The target is a ribosome-associated protein from Geobacteraceae.

Target sequence: MKIDTDYIKLDSFLKMVDVASSGGEAKVLIATGAVRVNGAEEKRRGRKLYPGDRVDAAGETFLVEGPSHGEADVP

Starting antibody Fv, numbered sequentially along each chain: VH: EVQLVESGGGLVQPGGSLRLSCAASGFISLLDTIHWVRQSPGKGLEWVARISLLMGLTRYADSVKGRFTISADTSKNTAYLQMNSLRAEDTAIYYCSREDFDLPGALDYWGQGTLVTVSS VL: DIQMTQSPILLSASVGDRVTITCRASQDIDTVLAWYQQRTNGSPRLLIYSASNLYSGVPSRFSGSRSGTDFTLTISSLQPEDIADYYCQQGVGHTWTFGAGTKVEIK

The two are predicted to dock like this:
Amino acid sequence: MKIDTDYIKLDSFLKMVDVASSGGEAKVLIATGAVRVNGAEEKRRGRKLYPGDRVDAAGETFLVEGPSHGEADVP
Amino acid sequence: EVQLVESGGGLVQPGGSLRLSCAASGFISLLDTIHWVRQSPGKGLEWVARISLLMGLTRYADSVKGRFTISADTSKNTAYLQMNSLRAEDTAIYYCSREDFDLPGALDYWGQGTLVTVSS
Amino acid sequence: DIQMTQSPILLSASVGDRVTITCRASQDIDTVLAWYQQRTNGSPRLLIYSASNLYSGVPSRFSGSRSGTDFTLTISSLQPEDIADYYCQQGVGHTWTFGAGTKVEIK
């Protein structure tokens, strides 16, 4: 999953990938221990995620990706 | 020990409907996810759908989106696959399986499968 | 969707042989790859999760490895009970995909 910033907060990421429909839903999911970052349980909704990070949530796994390299002639 | 048992398969005409059930026994956590995977002689294993038990979040393969609906009743330890507008290419053995929260991306328990035949 | 290209489709080997099956992902899936065994008339059985971790109860002759987007299942010494179909599966994103399968038989 590509991000267009240097990082994204965990609660925002969960909304971006459609795991949570609201910040409240993301907060609940994170607080219950249902979210892992790089294999470790994460309970901080403000956790910063950078390119190369892995998020496991609600039975889904996402890879945080930065902008594509070598895209001079490709969008 | 977790066990999964599918039921509800059978013969149906194109355009028809079937509802499959996946009854779980043993411990299933609300953090786990239930999947449906099907297998036809010409296609091998094909992932169909999943439901996250905690959030009720559903995902579907493009080939079934809009026609199939996955659901769960956690009080009965049972998941369902409602299949509508069935086509010949939906003919397969349908398996339910569990994704353990501790083993994300993997299916550690599988049922025996239930056969769905869609034929005129 | 992420495509999984599995090879070979058919593998004939003798008991005791080292057997290698490969899967290539069409894009980066990190280590989120599982291997399954399916015997005739049986349900799939998880062998390897997270590309290289042996699932509980699976014999130690099975192993998995990763190099970039190339993944390998190895059976160090093929046994008669290992006659089966083998599938890889990626678990990244909203949709999952399986490889086309490898039939392993004794020649």
């Amino acid at each position: 999953m590509k991000i267009d910033t240097d990082y994204i907060k965990l609660d925002s990421f969960l909304k971006m990938v459609d795991v949570a429909s609201s910040g409240g839903e993301a907060k609940v999911l994170i607080a219950t221990g249902a979210v892992r970052v790089n294999g470790a349980e994460e309970k901080r909704r403000g956790r910063k995620l950078y390119p190369g990070d892995r998020v496991d949530a609600a039975g889904e796994t996402f890879l945080v990706e930065g902008p594509s390299h070598g895209e001079a002639d490709v969008p | 020990e977790v066990q999964l048992v599918e039921s509800g398969g059978g013969l149906v005409q194109p355009g028809g409907s079937l509802r499959l059930s996946c009854a779980a026994s043993g411990f299933i956590s609300l953090l786990d996810t239930i999947h449906w995977v099907r297998q036809s002689p010409g296609k091998g294993l094909e992932w169909v759908a999943r439901i996250s038990l905690l959030m009720g979040l559903t995902r579907y393969a493009d080939s079934v989106k809009g026609r199939f609906t996955i659901s769960a009743d956690t009080s009965k330890n049972t998941a369902y696959l409602q299949m509508n507008s069935l086509r010949a290419e939906d003919t397969a053995i349908y398996y339910c399986s569990r994704e353990d929260f501790d083993l994300p991306g993997a299916l550690d328990y599988w049922g025996q499968g239930t056969l769905v035949t869609v034929s005129s | 969707d992420i495509q999984m290209t599995q090879s070979p489709i058919l593998l004939s080997a003798s008991v005791g042989d080292r057997v290698t099956i490969t899967c290539r992902a069409s894009q980066d899936i990190d280590t989120v790859l599982a291997w399954y065994q399916q015997r005739t008339n049986g349900s799939p059985r998880l062998l390897i999760y997270s590309a290289s971790n042996l699932y509980s109860g699976v014999p130690s002759r099975f192993s998995g490895s990763r190099s970039g987007t190339d993944f390998t299942l190895t059976i160090s010494s093929l046994q008669p009970e290992d006659i089966a179909d083998y599938y890889c599966q990626q678990g990244v994103g909203h949709t999952w995909t399986f490889g086309a399968g490898t039939k392993v038989e004794i020649k």

All structures and binding outcomes described here come from computation rather than measurement.

The first design is H:Ser52Ala/L:His94Lys, where H: and L: mark the antibody's heavy and light chains and target residues carry no prefix. H:Ser52 in CDR-H2 rests against Ala58, while L:His94 in CDR-L3 touches Phe62 and hydrogen-bonds to the Val17 backbone. This design is predicted to bind more tightly than the start and becomes the parent sequence. The Ala58 and Phe62 contacts persist, and L:Lys94 exchanges the hydrogen bond for a salt bridge to Asp18, which H:Arg59 gives up. A flexible cation probably suits this acidic loop, although either change could supply the gain.

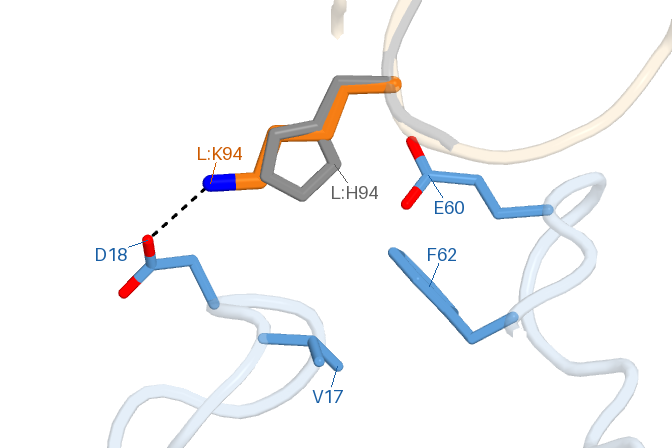
L:His94Lys beside Val17, Asp18 and Phe62, with the old side chain in gray, the new one in orange and target residues in blue. The close-ups each come from a single predicted structure, whose polar contacts are dashed; only those that persist from model to model count as bonds in the text.

H:Phe101Leu replaces a CDR-H3 ring that lies against Ala34 and Arg36. Predicted binding is about the same, and the parent sequence is kept. Leucine retains both contacts and reaches Asp56. Elsewhere, H:Thr33 and H:Arg50 gain hydrogen bonds to the Gly59 backbone, while L:Lys94 leaves Phe62. An aliphatic side chain apparently can stand in for the ring.

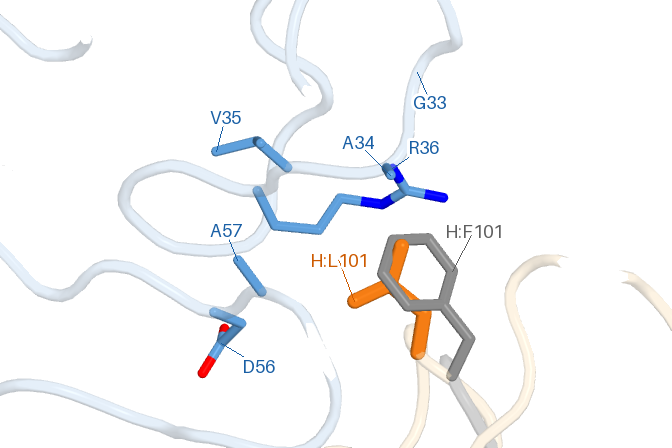
H:Phe101Leu with Ala34, Arg36 and Asp56 of the target.

In CDR-L1, L:Asp30Gly removes a side chain that contacts Leu63. The design is predicted to bind about as tightly as the parent sequence and is not adopted. Glycine only grazes Leu63, and L:Lys94 again loses Phe62, suggesting that neither contact is essential in this background.

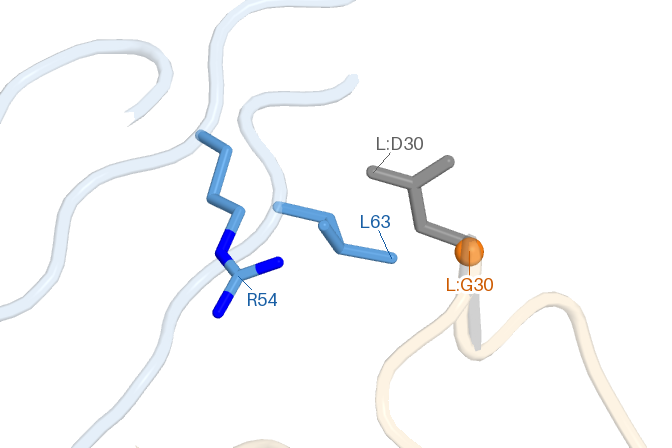
L:Asp30Gly near Arg54 and Leu63.

H:Arg59Ala/L:Val92Leu alters both chains. H:Arg59 in CDR-H2 hydrogen-bonds to the backbone of Val17 and Asp18 and forms a salt bridge with Glu60, while L:Val92 in CDR-L3 touches Leu63. The pair is predicted to bind far more weakly and is discarded. No reliable bound structure emerges, so the new contacts are unknown. Alanine cannot reproduce the arginine's polar bonds, which is the likeliest cause, though the larger leucine may contribute.

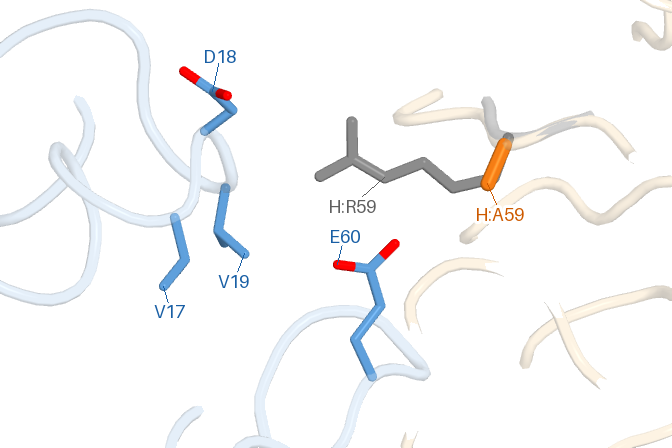
H:Arg59Ala laid onto the parent pose, with Val17, Asp18 and Glu60.

H:Phe101Asn/L:Thr31Glu puts an amide in place of the ring against Ala34 and Arg36, and an acid in place of a CDR-L1 threonine that brushes Arg54. The parent sequence stands, as this design is predicted to bind much more weakly. Its placement on the target is uncertain. Loss of nonpolar surface at H:101 is a plausible cost, but it cannot be separated from the effect of the glutamate.

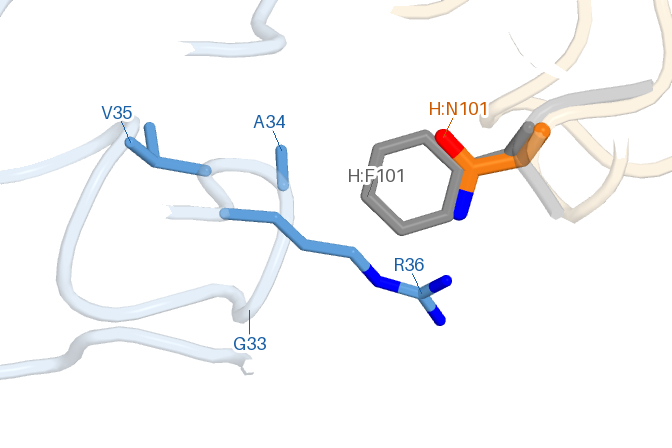
H:Phe101Asn superimposed on the parent pose, near Ala34 and Arg36.

H:Met55Arg changes a CDR-H2 residue that lies across Glu25 and Leu29 on a target helix. The antibody is predicted to bind far more weakly, and the change is dropped. The complex cannot be modelled with confidence. Although Glu25 might seem to invite a cation, the methionine probably serves as a nonpolar cover for the helix, a role that a charged guanidinium fills poorly.

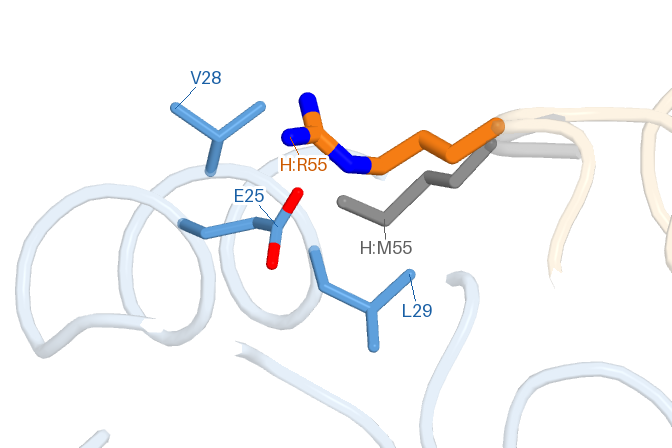
H:Met55Arg placed on the parent pose, beside Glu25, Val28 and Leu29.

H:Leu31Phe/H:Phe101His alters two neighbours of Ala34: H:Leu31 in CDR-H1, and H:Phe101, which also meets Arg36. Predicted binding is essentially unchanged, and neither change is kept. H:Phe31 covers Gly33 as well as Ala34, while H:His101 gives up the old packing and makes a backbone hydrogen bond to Arg36. The changes may each be neutral or may offset one another.

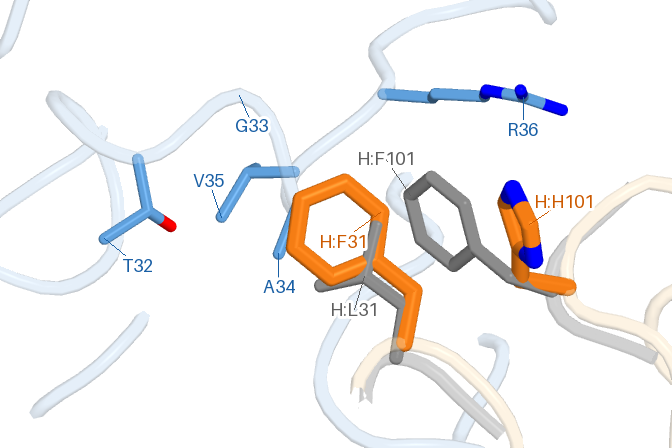
H:Leu31Phe/H:Phe101His around Gly33, Ala34 and Arg36.

In H:Leu103Lys/L:Trp96Leu, the original CDR-H3 leucine has no lasting target contact, and the CDR-L3 tryptophan only skims Gly59. The design is predicted to bind more tightly, and both changes enter the parent sequence. Neither new residue steadily engages the target, but CDR-L1 gains contacts: L:Asp28 meets Leu63, and Arg54 forms a salt bridge with L:Asp30 and a hydrogen bond with L:Thr31. The benefit therefore seems indirect, perhaps through the seating of the loops, and cannot be assigned to either change.

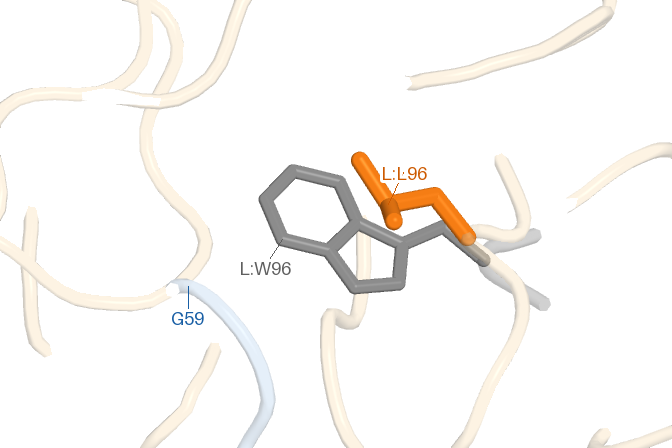
L:Trp96Leu with Gly59 of the target.

H:Leu57Phe/H:Pro104Lys replaces a CDR-H2 leucine resting on Val19 and a CDR-H3 proline resting on Asp56. This combination is predicted to bind far more weakly and is set aside. The phenylalanine spreads over Asp18, Val19 and Ala58, and the lysine touches Asp56 without forming a salt bridge. Meanwhile, H:Arg59 loses its hydrogen bond to the Asp18 backbone and L:Asp28 leaves Leu63. The ring may crowd the arginine, or removing proline may loosen CDR-H3.

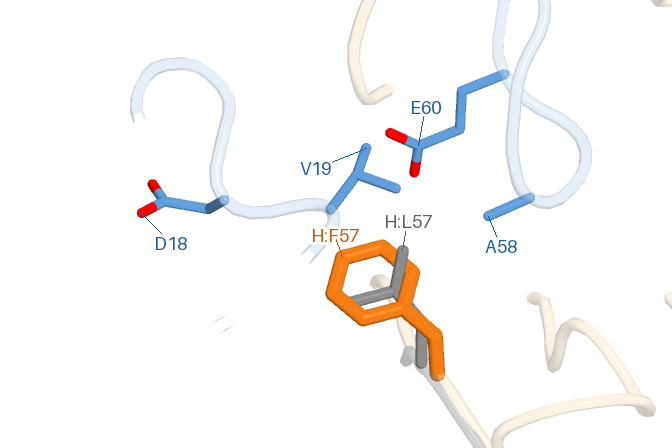
H:Leu57Phe among Asp18, Val19 and Ala58.

H:Phe101Lys exchanges the ring against Ala34 and Arg36 for a long, basic side chain. With this change the antibody is predicted to bind more weakly, so phenylalanine stays. The lysine brings its positive charge close to that of Arg36 and does not retain the packing. Since leucine is tolerated here, repulsion and lost nonpolar contact are likelier explanations than a need for aromaticity.

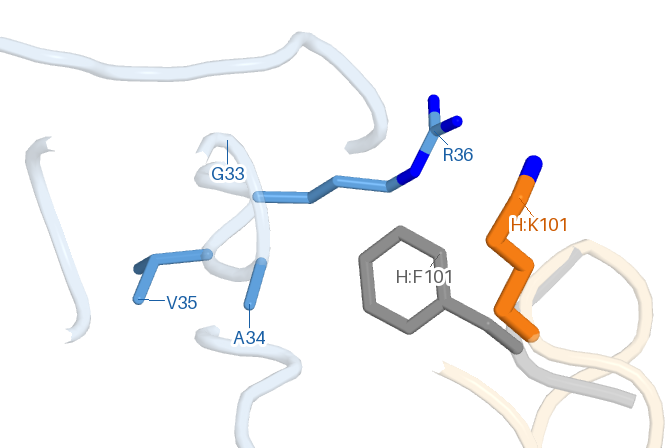
H:Phe101Lys next to Ala34 and Arg36.

H:Leu57Tyr/L:Asp28Glu enlarges the residues that contact Val19 and Leu63, respectively. The resulting design is predicted to bind much more weakly and is not carried forward. The tyrosine touches Val19 and Ala20 and hydrogen-bonds to Glu25 and the Val19 backbone, while the glutamate scarcely reaches Leu63. These contacts do not readily explain so large a loss, and they show that added hydrogen bonds need not improve a design.

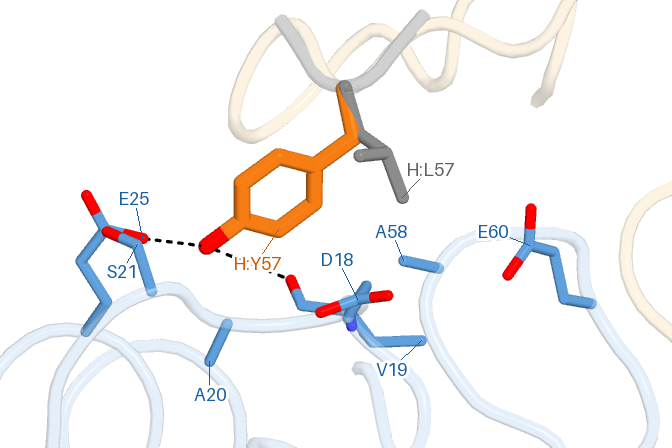
H:Leu57Tyr with Val19, Ala20 and Glu25.

H:Arg59Lys/H:Phe101Tyr alters the arginine that links Val17, Asp18 and Glu60, together with the ring on Ala34 and Arg36. It is predicted to bind far more weakly than the parent sequence, which is retained. The tyrosine preserves the ring's contacts and adds a hydrogen bond to the Gly33 backbone. The lysine, however, makes only glancing contact with Val17 and Glu60, and among other shifts L:Lys94 loses Asp18 and Phe62. Although the changes are not separated, this suggests that H:59 needs the branched hydrogen-bond donors of arginine as well as its charge.

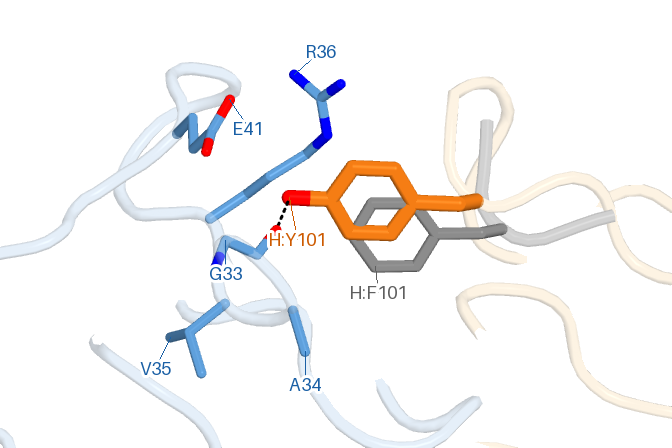
H:Phe101Tyr beside Gly33, Ala34 and Arg36.

H:Glu99Gln converts a CDR-H3 acid lying against Gly59 into an amide of similar size. The design is predicted to bind more tightly and becomes the parent sequence. Glutamine keeps the contact and adds a hydrogen bond to the Gly59 backbone, while H:Pro104 loses its contact with Asp56. Unlike a carboxylate, an amide can donate to a backbone carbonyl, and it costs less to remove from water. Both properties probably help.

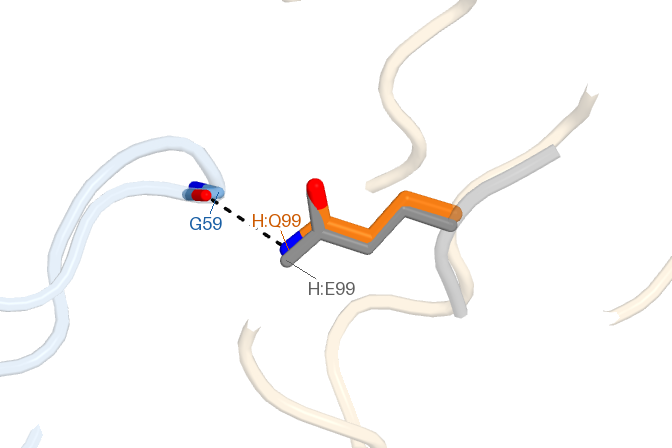
H:Glu99Gln next to Gly59.

H:Met55Lys/H:Leu57Tyr replaces the methionine on Glu25 and Leu29 and the leucine on Val19. Predicted to bind more weakly, this design is not kept. The lysine finds no stable partner, whereas the tyrosine again hydrogen-bonds to Glu25 and the Val19 backbone. Lost helix packing would agree with the result for H:Met55Arg, but tyrosine may share the cost. New packing on Arg54 and Asp56 elsewhere evidently does not make up the difference.

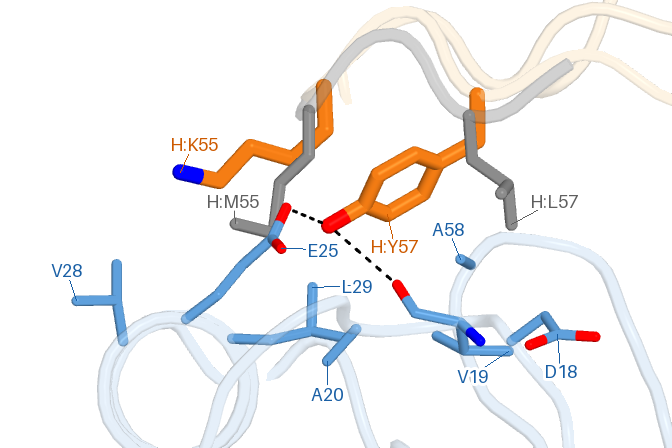
H:Met55Lys/H:Leu57Tyr with Val19, Glu25 and Leu29.

L:Gly91Ser/L:Gly93Ile adds side chains to CDR-L3, where L:Gly91 lightly touches Thr61 and L:Gly93 forms a backbone-to-backbone hydrogen bond with it. The glycines are retained, because the variant is predicted to bind far more weakly. Both Thr61 contacts survive, and others appear at Val17, Arg54 and Asp56, so the contacts do not account for the result. One or both positions may require the small size or backbone freedom of glycine.

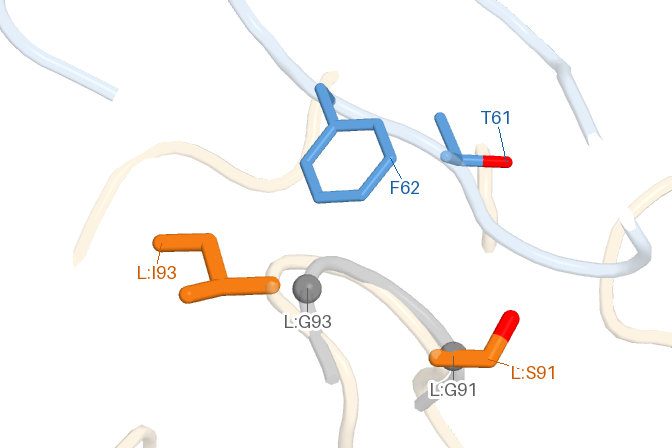
L:Gly91Ser/L:Gly93Ile alongside Thr61 and Phe62.

L:Asp28Leu/L:Ile29Gln changes adjacent CDR-L1 residues, of which the aspartate rests on Leu63 and the isoleucine just reaches it. The design is predicted to bind more weakly and is dropped. Neither replacement holds a target contact, and L:Thr31 loses its hydrogen bond to Arg54, although H:Pro104 regains Asp56. A nonpolar residue at L:29 commonly anchors this loop, so glutamine may unsettle it, but the leucine could also be responsible.

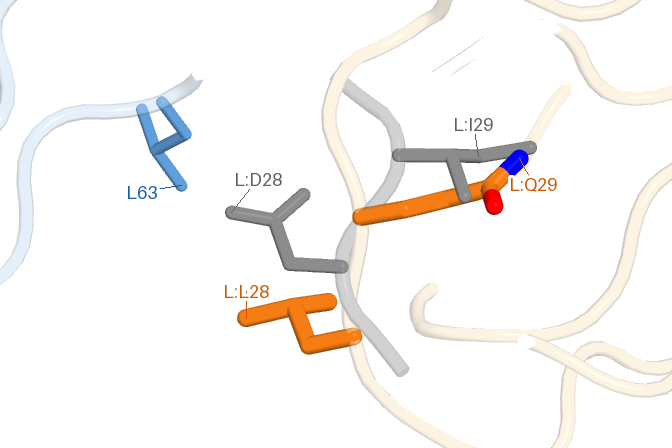
L:Asp28Leu/L:Ile29Gln near Leu63.

H:Leu31Phe/L:Gly91Asp replaces the leucine on Ala34 and the glycine at the edge of Thr61. The design is predicted to bind about as tightly as the parent sequence, which remains in place. Phenylalanine again extends to Gly33, and aspartate makes slight contact with Gly59 and Thr61. Glycine thus appears dispensable at L:91, which points tentatively to L:Gly93Ile as the costly part of the earlier pair.

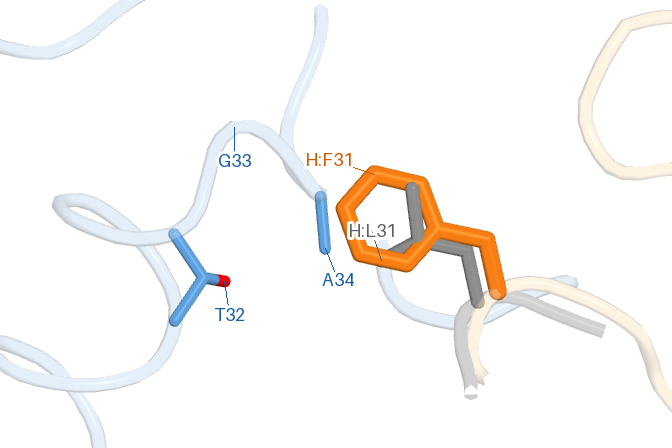
H:Leu31Phe with Thr32, Gly33 and Ala34.

The best design overall carries H:Ser52Ala/H:Glu99Gln/H:Leu103Lys/L:His94Lys/L:Trp96Leu. It is predicted to bind far more tightly than the starting antibody, and its interface is modelled with confidence.

Final sequence: VH: EVQLVESGGGLVQPGGSLRLSCAASGFISLLDTIHWVRQSPGKGLEWVARIALLMGLTRYADSVKGRFTISADTSKNTAYLQMNSLRAEDTAIYYCSRQDFDKPGALDYWGQGTLVTVSS VL: DIQMTQSPILLSASVGDRVTITCRASQDIDTVLAWYQQRTNGSPRLLIYSASNLYSGVPSRFSGSRSGTDFTLTISSLQPEDIADYYCQQGVGKTLTFGAGTKVEIK

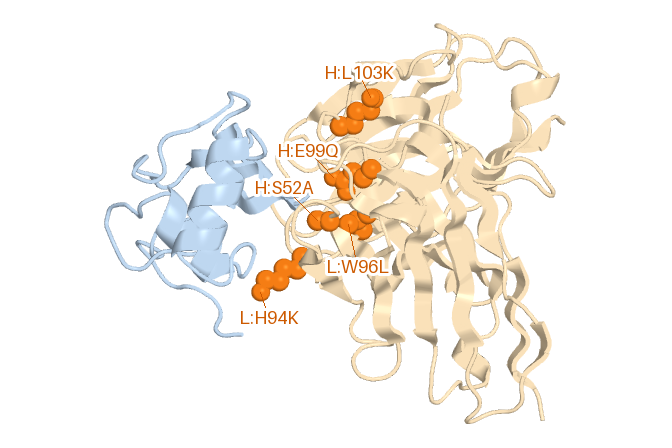
The whole final complex, with the target in pale blue, the antibody in pale orange and side chains that differ from the start as orange spheres.

Against this target, the predictions favor well-placed polar groups around Val17, Asp18, Gly59 and Glu60. Arginine at H:59 joins backbone hydrogen bonds to a Glu60 salt bridge, supported by H:Arg50 on Glu60 and lysine at L:94 on Asp18. A neutral amide at H:99, bonded to the Gly59 backbone, is the only improvement traced to a single change. The target's Arg36 and Arg54 pair with H:Asp102 and L:Asp30, although the former is untested and the latter is dispensable before its salt bridge forms.

Around these polar contacts, the predictions favor nonpolar side chains: methionine at H:55 on Glu25 and Leu29, leucine at H:57 on Val19, and phenylalanine or leucine at H:101 and H:31 near Ala34. They also favor keeping glycine at L:93 against the Thr61 backbone and keeping CDR-L1 seated on Arg54 and Leu63. Alanine at H:52 with lysine at L:94, and lysine at H:103 with leucine at L:96, are supported only as pairs. Positive charge at H:55 or H:101 is best avoided. On the less direct evidence of paired changes, so are replacements for H:Arg59, aromatic rings at H:57 and bulk at L:93, even when the modelled complex gains contacts.